# Nanobody variants against an EthD domain-containing protein

The target is an EthD domain-containing protein from Dyadobacter.

Target sequence: MFKITVIYPRTAEDDFNIGYYIDSHTPMIKELLGPYGLVKVDVEVGIAGAAPGSEPPYELICGIYFNDLVSLQTGMDAQGPTLIADVPNFTSVIPTMQISRVE

Starting nanobody, numbered sequentially along the chain: AVQLQASGGGFVQPGGSLRLSCAASGFTFSIHGMGWFRQAPGKEREFVSAITKRDKYTYYADSVKGRFTISRDNSKNTVYLQMNSLRAEDTATYYCAASRRAGPGKEELYVYWGQGTQVTVSS

Folding the sequences together gives this model.
């Protein structure tokens, strides 16, 4: 199982349109990557940091799962630019991304 | 202590307008999204509107879209709800609330709540 994790940092200066992400961007991920062997999409919306009363460090964390690395790479090569082009519709924050093997 | 003090409610005829204000203290207003919820007698509290911390994105329940406008002034720690074309079904107690994640519909994500202001729309 392989995963790309997309992390949107929470900043004082930038807004994040969570409604658009859930209602428009998430369905777009599923539609565009579905033909490439997408297993699932997890959307985690930041509500708090770990310490009591603390702020979440991230607005949103998205996990995009594939059974194998070749499928992940093929899908992201084909559809990644389109997905990245949608980012300005919900935030000006530059996301951090990591590809991981799920053990 | 955290306080959210809503005001501007009252009695108004159908088709009238009201502007609600909600003054915030005891927390960092500029890093919180703000929302308005309402509750009529015998009904569950329902989402009305929300605005993100930098006012770039707004959300509205379908029942109020085009008639209500949410805004905020971070220099005054205040969120507003302009209510136009009021109808009898808008009669409710209106509550402001604060969240680190402003978004439509999910009151459980709002961590600070005001005591509300009454809006009554009647001929």
């Amino acid at each position: 199982m392989f995963k790309i994790t997309v992390i949107y940092p929470r900043t004082a200066e930038d807004d994040f349109n969570i409604g658009y992400y859930i209602d428009s961007h998430t369905p777009m991920i599923k539609e565009l990557l579905g033909p490439y062997g997408l297993v699932k999409v997890d959307v985690e919306v930041g509500i708090a940091g770990a310490a009591p009363g603390s702020e979440p460090p991230y607005e949103l964390i998205c996990g995009i799962y594939f059974n194998d690395l070749v499928s992940l790479q093929t899908g992201m090569d084909a559809q990644g630019p389109t997905l990245i082009a949608d980012v300005p519709n919900f935030t000006s924050v530059i996301p951090t991304m990591q590809i991981s093997r799920v053990e | 202590a955290v306080q959210l003090q809503a005001s501007g409610g009252g009695f108004v005829q159908p088709g009238g307008s009201l502007r609600l204000s909600c003054a915030a203290s005891g927390f960092t207003f500029s890093i919180h999204g703000m929302g308005w919820f309402r509750q009529a007698p015998g009904k569950e509290r329902e989402f009305v509107s929300a605005i993100t911390k930098r006012d770039k994105y707004t959300y509205y329940a379908d029942s109020v879209k085009g008639r209500f406008t949410i805004s905020r002034d971070n220099s005054k720690n205040t969120v507003y709800l302009q209510m136009n074309s009021l109808r009898a079904e808008d009669t409710a107690t209106y509550y402001c609330a604060a969240s680190r994640r402003a978004g439509p519909g999910k009151e459980e994500l709002y961590v600070y709540w005001g005591q509300g202001t009454q809006v009554t729309v009647s001929s």

All structures and binding outcomes here are predicted rather than measured.

## 1. Lys53 to Gln

Binder Lys53, in CDR2, forms a salt bridge with target Glu59 and hydrogen-bonds to the target backbone at Thr11 and Asp14, but lies near positively charged target Arg10. On trying Gln, binding drops, per model. No reliable pose emerges; losing the salt bridge may outweigh any relief from repulsion. The starting design remains the parent sequence.

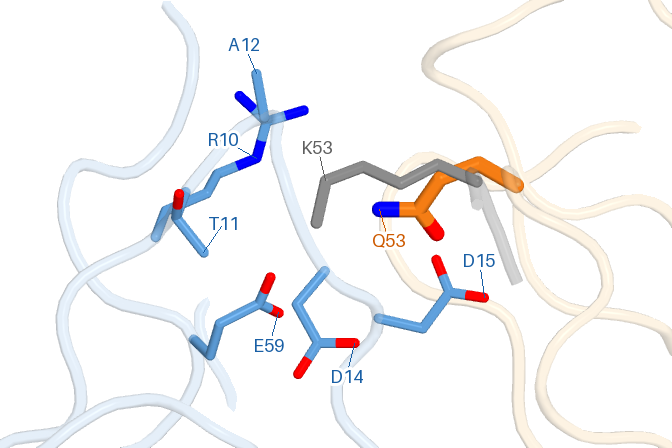
Lys53 to Gln, with the old side chain gray, the new one orange, and target residues including Arg10, Asp15 and Glu59 blue. Dashes in these pictures mark polar contacts in a single prediction; a bond that most other predictions lack is treated as absent in the text.

## 2. Arg54 to Tyr and Leu109 to Asn

Binder Arg54 (CDR2) rests against target Asp15 and bonds to it through the backbone, while binder Leu109 (CDR3) grazes target Ile47. Incorporating Tyr54 and Asn109 is predicted to reduce affinity sharply. The mutant cannot be placed with confidence, and the two effects cannot be separated.

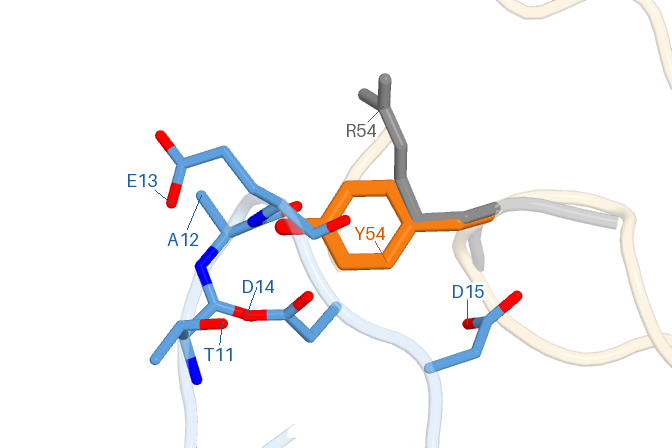
Arg54 to Tyr, overlaid on the parent pose beside target Thr11 through Asp15.

## 3. Ile31 to Asn

Binder Ile31 (CDR1) touches target Glu55, and its backbone hydrogen-bonds to target Arg10. Asn is evaluated here, and the predicted effect is neutral. It keeps the backbone bond and hydrogen-bonds to Glu55, apparently an even trade for the packing. The parent sequence retains Ile.

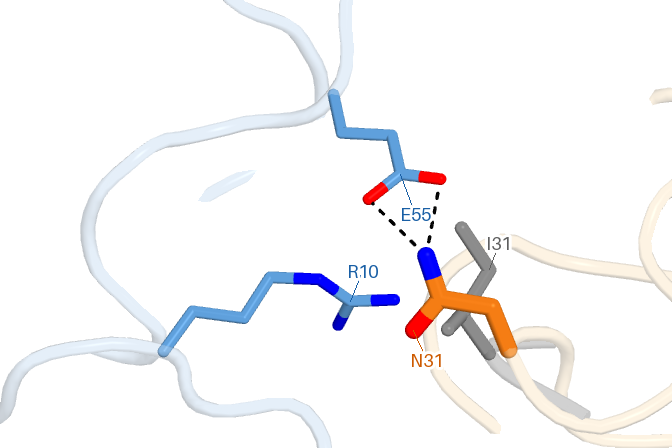
Ile31 to Asn, with target Arg10 and Glu55.

## 4. Arg101 to Tyr

Binder Arg101 (CDR3) lies against target Ile18 and Val45. With Tyr in place, modelled binding is stronger than for the parent sequence. Tyr covers the same pair, and binder Tyr59 gains packing and a hydrogen bond at the backbone of target Gly19. An aromatic ring probably suits this hydrophobic patch better than a charged group. This mutant becomes the parent sequence.

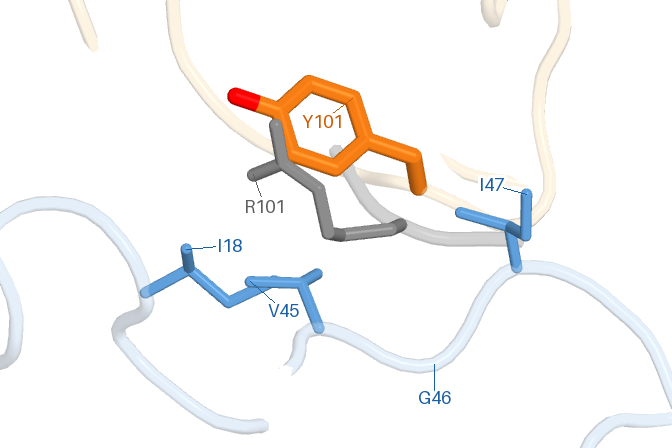
Arg101 to Tyr, with target Ile18, Val45, Gly46 and Ile47.

## 5. Lys56 to His

Binder Lys56 (CDR2) contacts target Asp15 through packing and a backbone hydrogen bond. For the His replacement, the prediction is that binding holds. Both contacts persist, plausibly because neither requires lysine's amino group. The replacement is not carried forward.

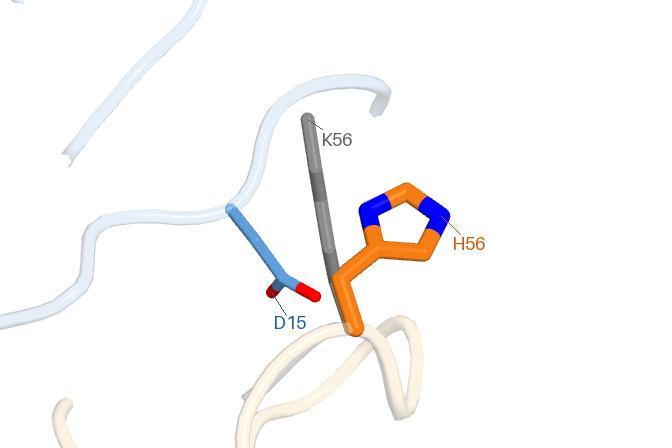
Lys56 to His, beside target Asp15.

## 6. Lys53 to Gln, alongside Tyr101

Binder Lys53 still pairs with target Glu59 and sits close to target Arg10. Note on Gln in this background: it improves predicted affinity. Gln hydrogen-bonds to both residues, as a neutral amide with a donor and an acceptor can. The pose shifts, with binder Ser30 gaining a bond to target Glu55 and binder Ile31 losing its bond to target Arg10.

Since the same replacement fares worse in mutant 1, charge relief alone cannot explain the gain; Tyr101 may make the shifted arrangement accessible. The parent sequence now carries Gln53 and Tyr101.

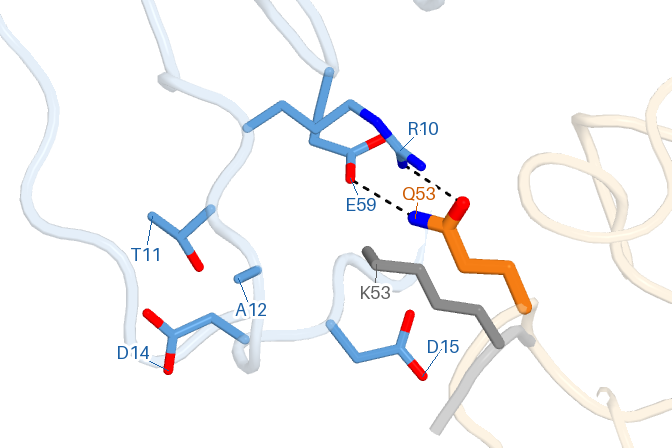
Lys53 to Gln, with target Arg10, Thr11, Asp15 and Glu59.

## 7. Tyr101 to Ala

In the shifted pose, binder Tyr101 lies against target Gly19, Ile22 and Asp23, hydrogen-bonding to Asp23 and, backbone to backbone, to Gly19. On trying Ala, modelled binding drops. The pose moves again, Ala only brushes target Ile18 and Val45 through Ile47, and binder Gln53 loses its bond to target Arg10. A methyl group is probably too small to stand in for the ring.

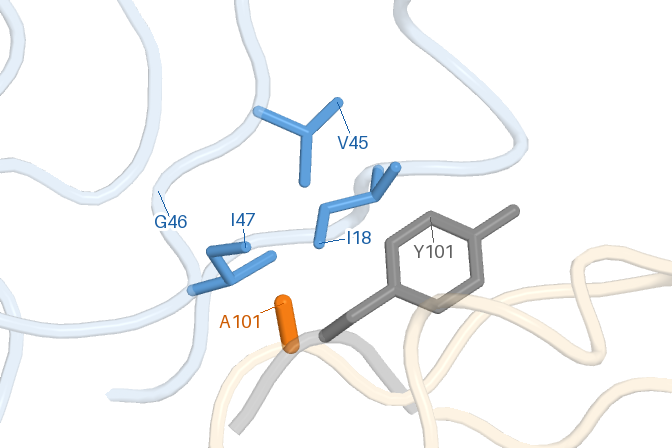
Tyr101 to Ala, with the old binder overlaid on the new pose near target Ile18 and Val45.

## 8. Arg54 to Ile

Binder Arg54, though near target Arg10, now hydrogen-bonds to the target backbone at Thr11, Ala12 and Asp14 and touches target Glu13 and Asp15. Incorporating Ile is expected to reduce affinity greatly. No dependable pose results. Ile has neither side-chain donors nor positive charge, which this acidic loop likely favors.

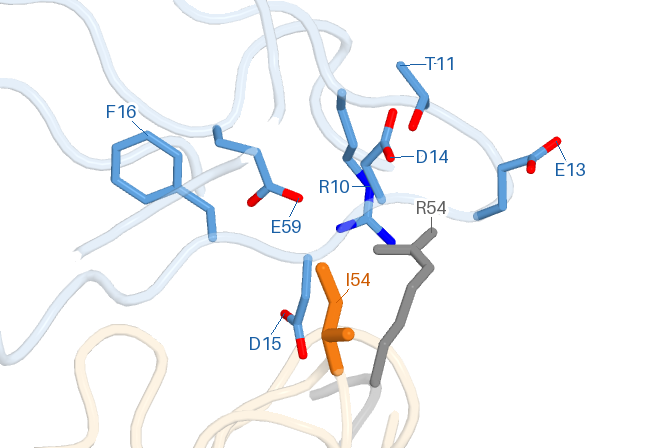
Arg54 to Ile, overlaid on the parent pose near target Arg10, Glu13, Asp14 and Asp15.

## 9. Thr28 to Lys and Arg54 to Trp

Binder Thr28 (CDR1) scarcely reaches target Glu55, whereas binder Arg54 grips the target's acidic loop. Lys28 and Trp54 are evaluated together, and the computed call is strongly unfavorable. The complex is too uncertain to interpret. Mutant 8 makes the loss of Arg a plausible cause, but Lys28 may contribute.

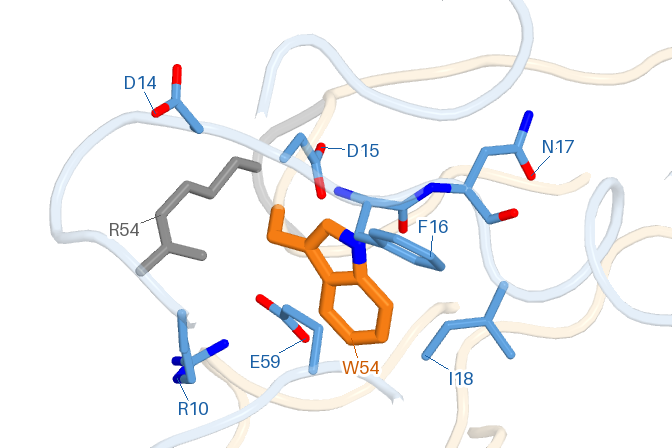
Arg54 to Trp, overlaid on the parent pose near target Arg10, Asp14, Asp15 and Phe16.

## 10. Tyr57 to Ser and Tyr101 to Arg

Binder Tyr57 (CDR2) spans target Asp15, Phe16, Asn17 and Phe90, bonding to the target backbone at Phe90 and Thr91. Binder Tyr101 meets target Gly19, Ile22 and Asp23. With Ser57 and Arg101 in place, predicted binding is far weaker than for the parent sequence. There is no trustworthy pose. Removing both rings probably costs substantial packing, though each one's share is unknown.

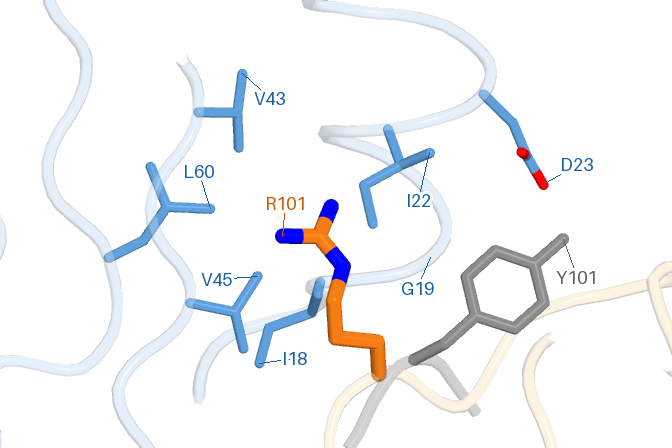
Tyr101 to Arg, overlaid on the parent pose near target Ile18, Gly19, Ile22 and Asp23.

## 11. Ser30 to Tyr

Binder Ser30 (CDR1) hydrogen-bonds to target Glu55. The computed consequence of Tyr is that binding worsens markedly. Tyr keeps the bond and adds packing, but binder Ile31 loses contact with target Glu55 and Pro56, as does binder Lys106 with target Ile22. The larger ring may hold other binder residues away from the surface.

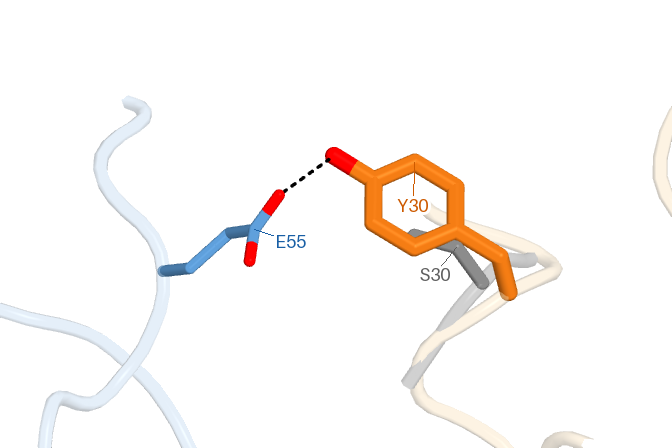
Ser30 to Tyr, beside target Glu55.

## 12. Gly103 to Tyr

Binder Gly103 (CDR3) makes only glancing contact with target Gly19. Note on Tyr here: it severely weakens predicted affinity. The ring settles against target Ile18, Gly19 and Ile22, but the pose shifts, and binder Ser30 and Gln53 lose their respective bonds to target Glu55 and Arg10. Other contacts form, so the exchange does not readily explain so large a drop. The loop may need glycine's flexibility.

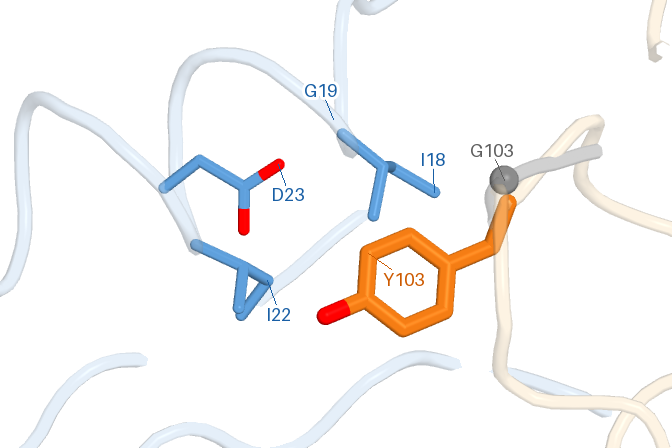
Gly103 to Tyr, with the old binder overlaid on the new pose near target Ile18, Gly19 and Ile22.

## 13. Thr52 to Tyr

Binder Thr52 (CDR2) hydrogen-bonds to target Asp15 and touches target Asn17. On trying Tyr, binding falls steeply, per model. No convincing placement is found. Tyr also has a hydroxyl, but its long ring probably overshoots Asp15 and crowds the loop.

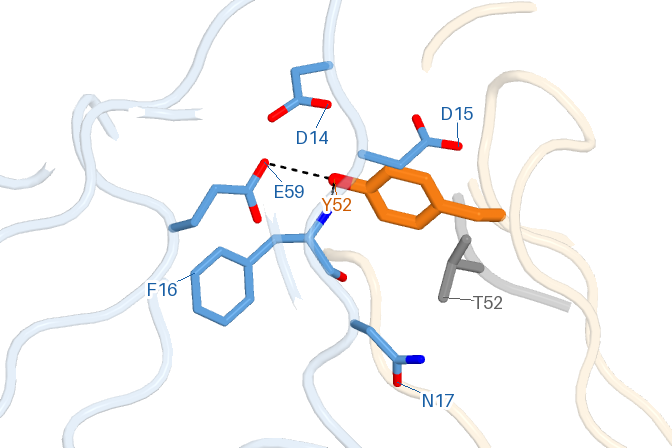
Thr52 to Tyr, with target Asp14 through Asn17 and Glu59.

## 14. Lys56 to His and Arg100 to Leu

Binder Lys56 bonds to target Asp15 and the backbone of target Glu13. Binder Arg100 (CDR3), despite nearby target Arg10, forms a salt bridge with target Glu59, bonds to the target's Gly46 backbone and lies across its Ile18 and Val45. Incorporating His56 and Leu100 is predicted to reduce affinity drastically. The pose is unresolved. Leu cannot reproduce arginine's polar contacts, making it the likelier cause, although His56 is tested alone only in an earlier pose.

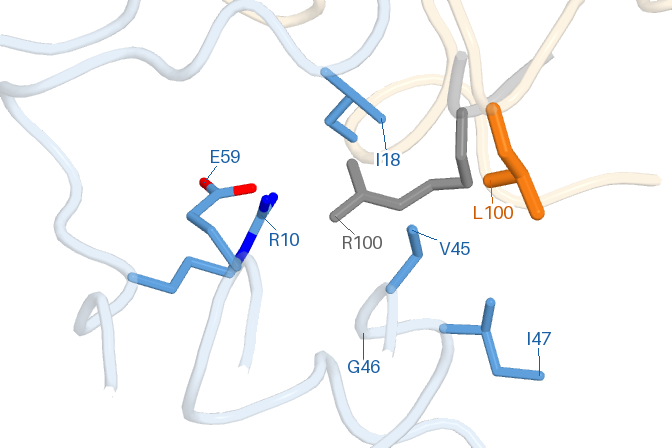
Arg100 to Leu, with target Arg10, Ile18, Val45, Gly46 and Glu59.

## 15. Tyr57 to Asn

Binder Tyr57 bridges the target's Asp15 to Asn17 stretch and its Phe90 and Thr91. Asn is evaluated in its place, and the modelled effect is highly unfavorable. No reliable complex emerges. A short amide likely lacks the reach and flat surface to span these segments.

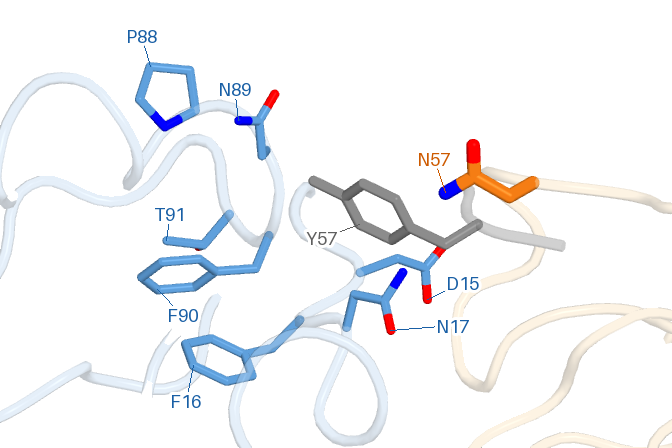
Tyr57 to Asn, with target Asp15, Phe16, Asn17, Phe90 and Thr91.

## 16. Ile31 to Ser and Asp55 to Gly

Binder Ile31 rests against target Ile47, Glu55 and Pro56, while the backbone of binder Asp55 (CDR2) bonds to target Asp15. With Ser31 and Gly55 in place, computed binding is stronger than for the parent sequence. Ser hydrogen-bonds to target Glu55 and, through its backbone, to target Arg10; Gly preserves the Asp15 bond. The pose shifts, giving binder Lys56 a salt bridge with target Asp14 while binder Gln53 loses its bonds to target Arg10 and Glu59.

Removing a negative charge beside the acidic loop may help, but neither replacement is tested alone. Both enter the parent sequence.

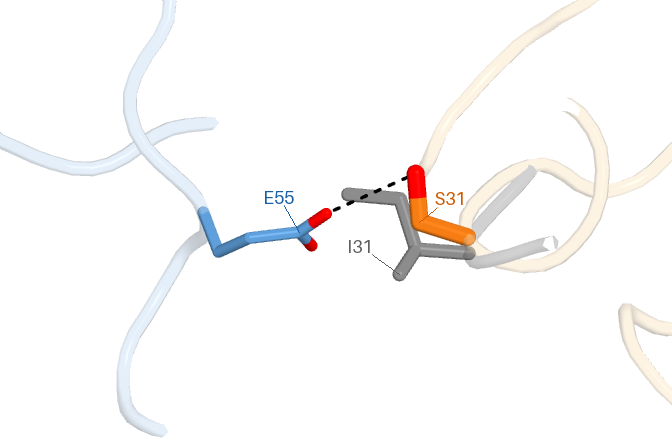
Ile31 to Ser, with the old binder overlaid on the new pose beside target Glu55.

## 17. Pro104 to Asn

Binder Pro104 (CDR3) sits against target Gly19. For the Asn replacement, the prediction is that binding worsens greatly. The mutant has no well-defined pose. Proline may supply both a compact contact and a restraint on the loop's shape.

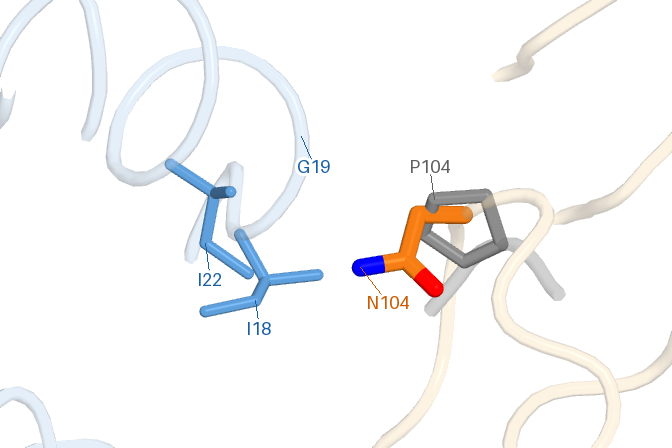
Pro104 to Asn, with target Ile18, Gly19 and Ile22.

## The preferred design and what the target favors

Mutant 16 ranks highest, carrying Ile31 to Ser, Lys53 to Gln, Asp55 to Gly and Arg101 to Tyr. Its predicted binding is far better than that of the starting design, with moderate confidence in the interface.

Final nanobody: AVQLQASGGGFVQPGGSLRLSCAASGFTFSSHGMGWFRQAPGKEREFVSAITQRGKYTYYADSVKGRFTISRDNSKNTVYLQMNSLRAEDTATYYCAASRYAGPGKEELYVYWGQGTQVTVSS

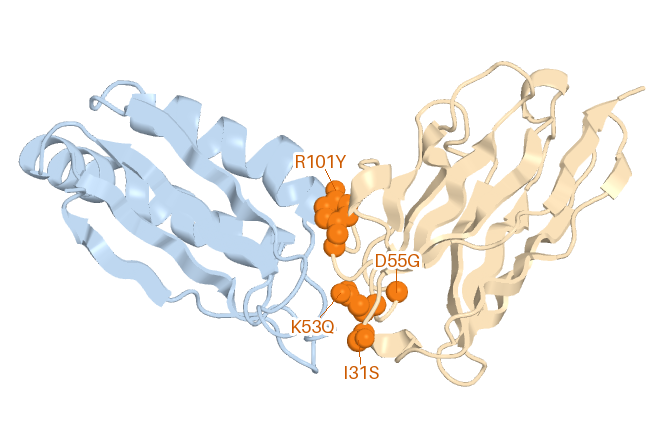
The final complex, with the target pale blue, the binder pale orange and side chains that differ from the start as orange spheres.

The predictions favor a CDR2 fitted closely around target Asp15. That means a small hydroxyl side chain at binder position 52, Arg at 54 to bond along the acidic loop, and Tyr at 57 for broad packing. Binder Tyr59, never varied, adds hydrogen bonds at target Asn17 through Gly19. Binder positions 55 and 56 reach Asp15 through their backbones and appear more tolerant. Gln53 helps only once Tyr101 is present, and its hydrogen bonds do not survive into the final pose, so its value depends on context.

In CDR3, the predictions prefer Tyr to Arg or Ala at binder position 101, facing target Ile18 and Val45. They also support keeping binder Gly103, Pro104 and probably Arg100. In CDR1, a small polar residue at 31 is compatible with target Glu55. They disfavor replacing binder Arg54 with a hydrophobic residue, shortening Tyr57, or putting a bulky Tyr at binder positions 30, 52 or 103, even where the ring makes new contacts.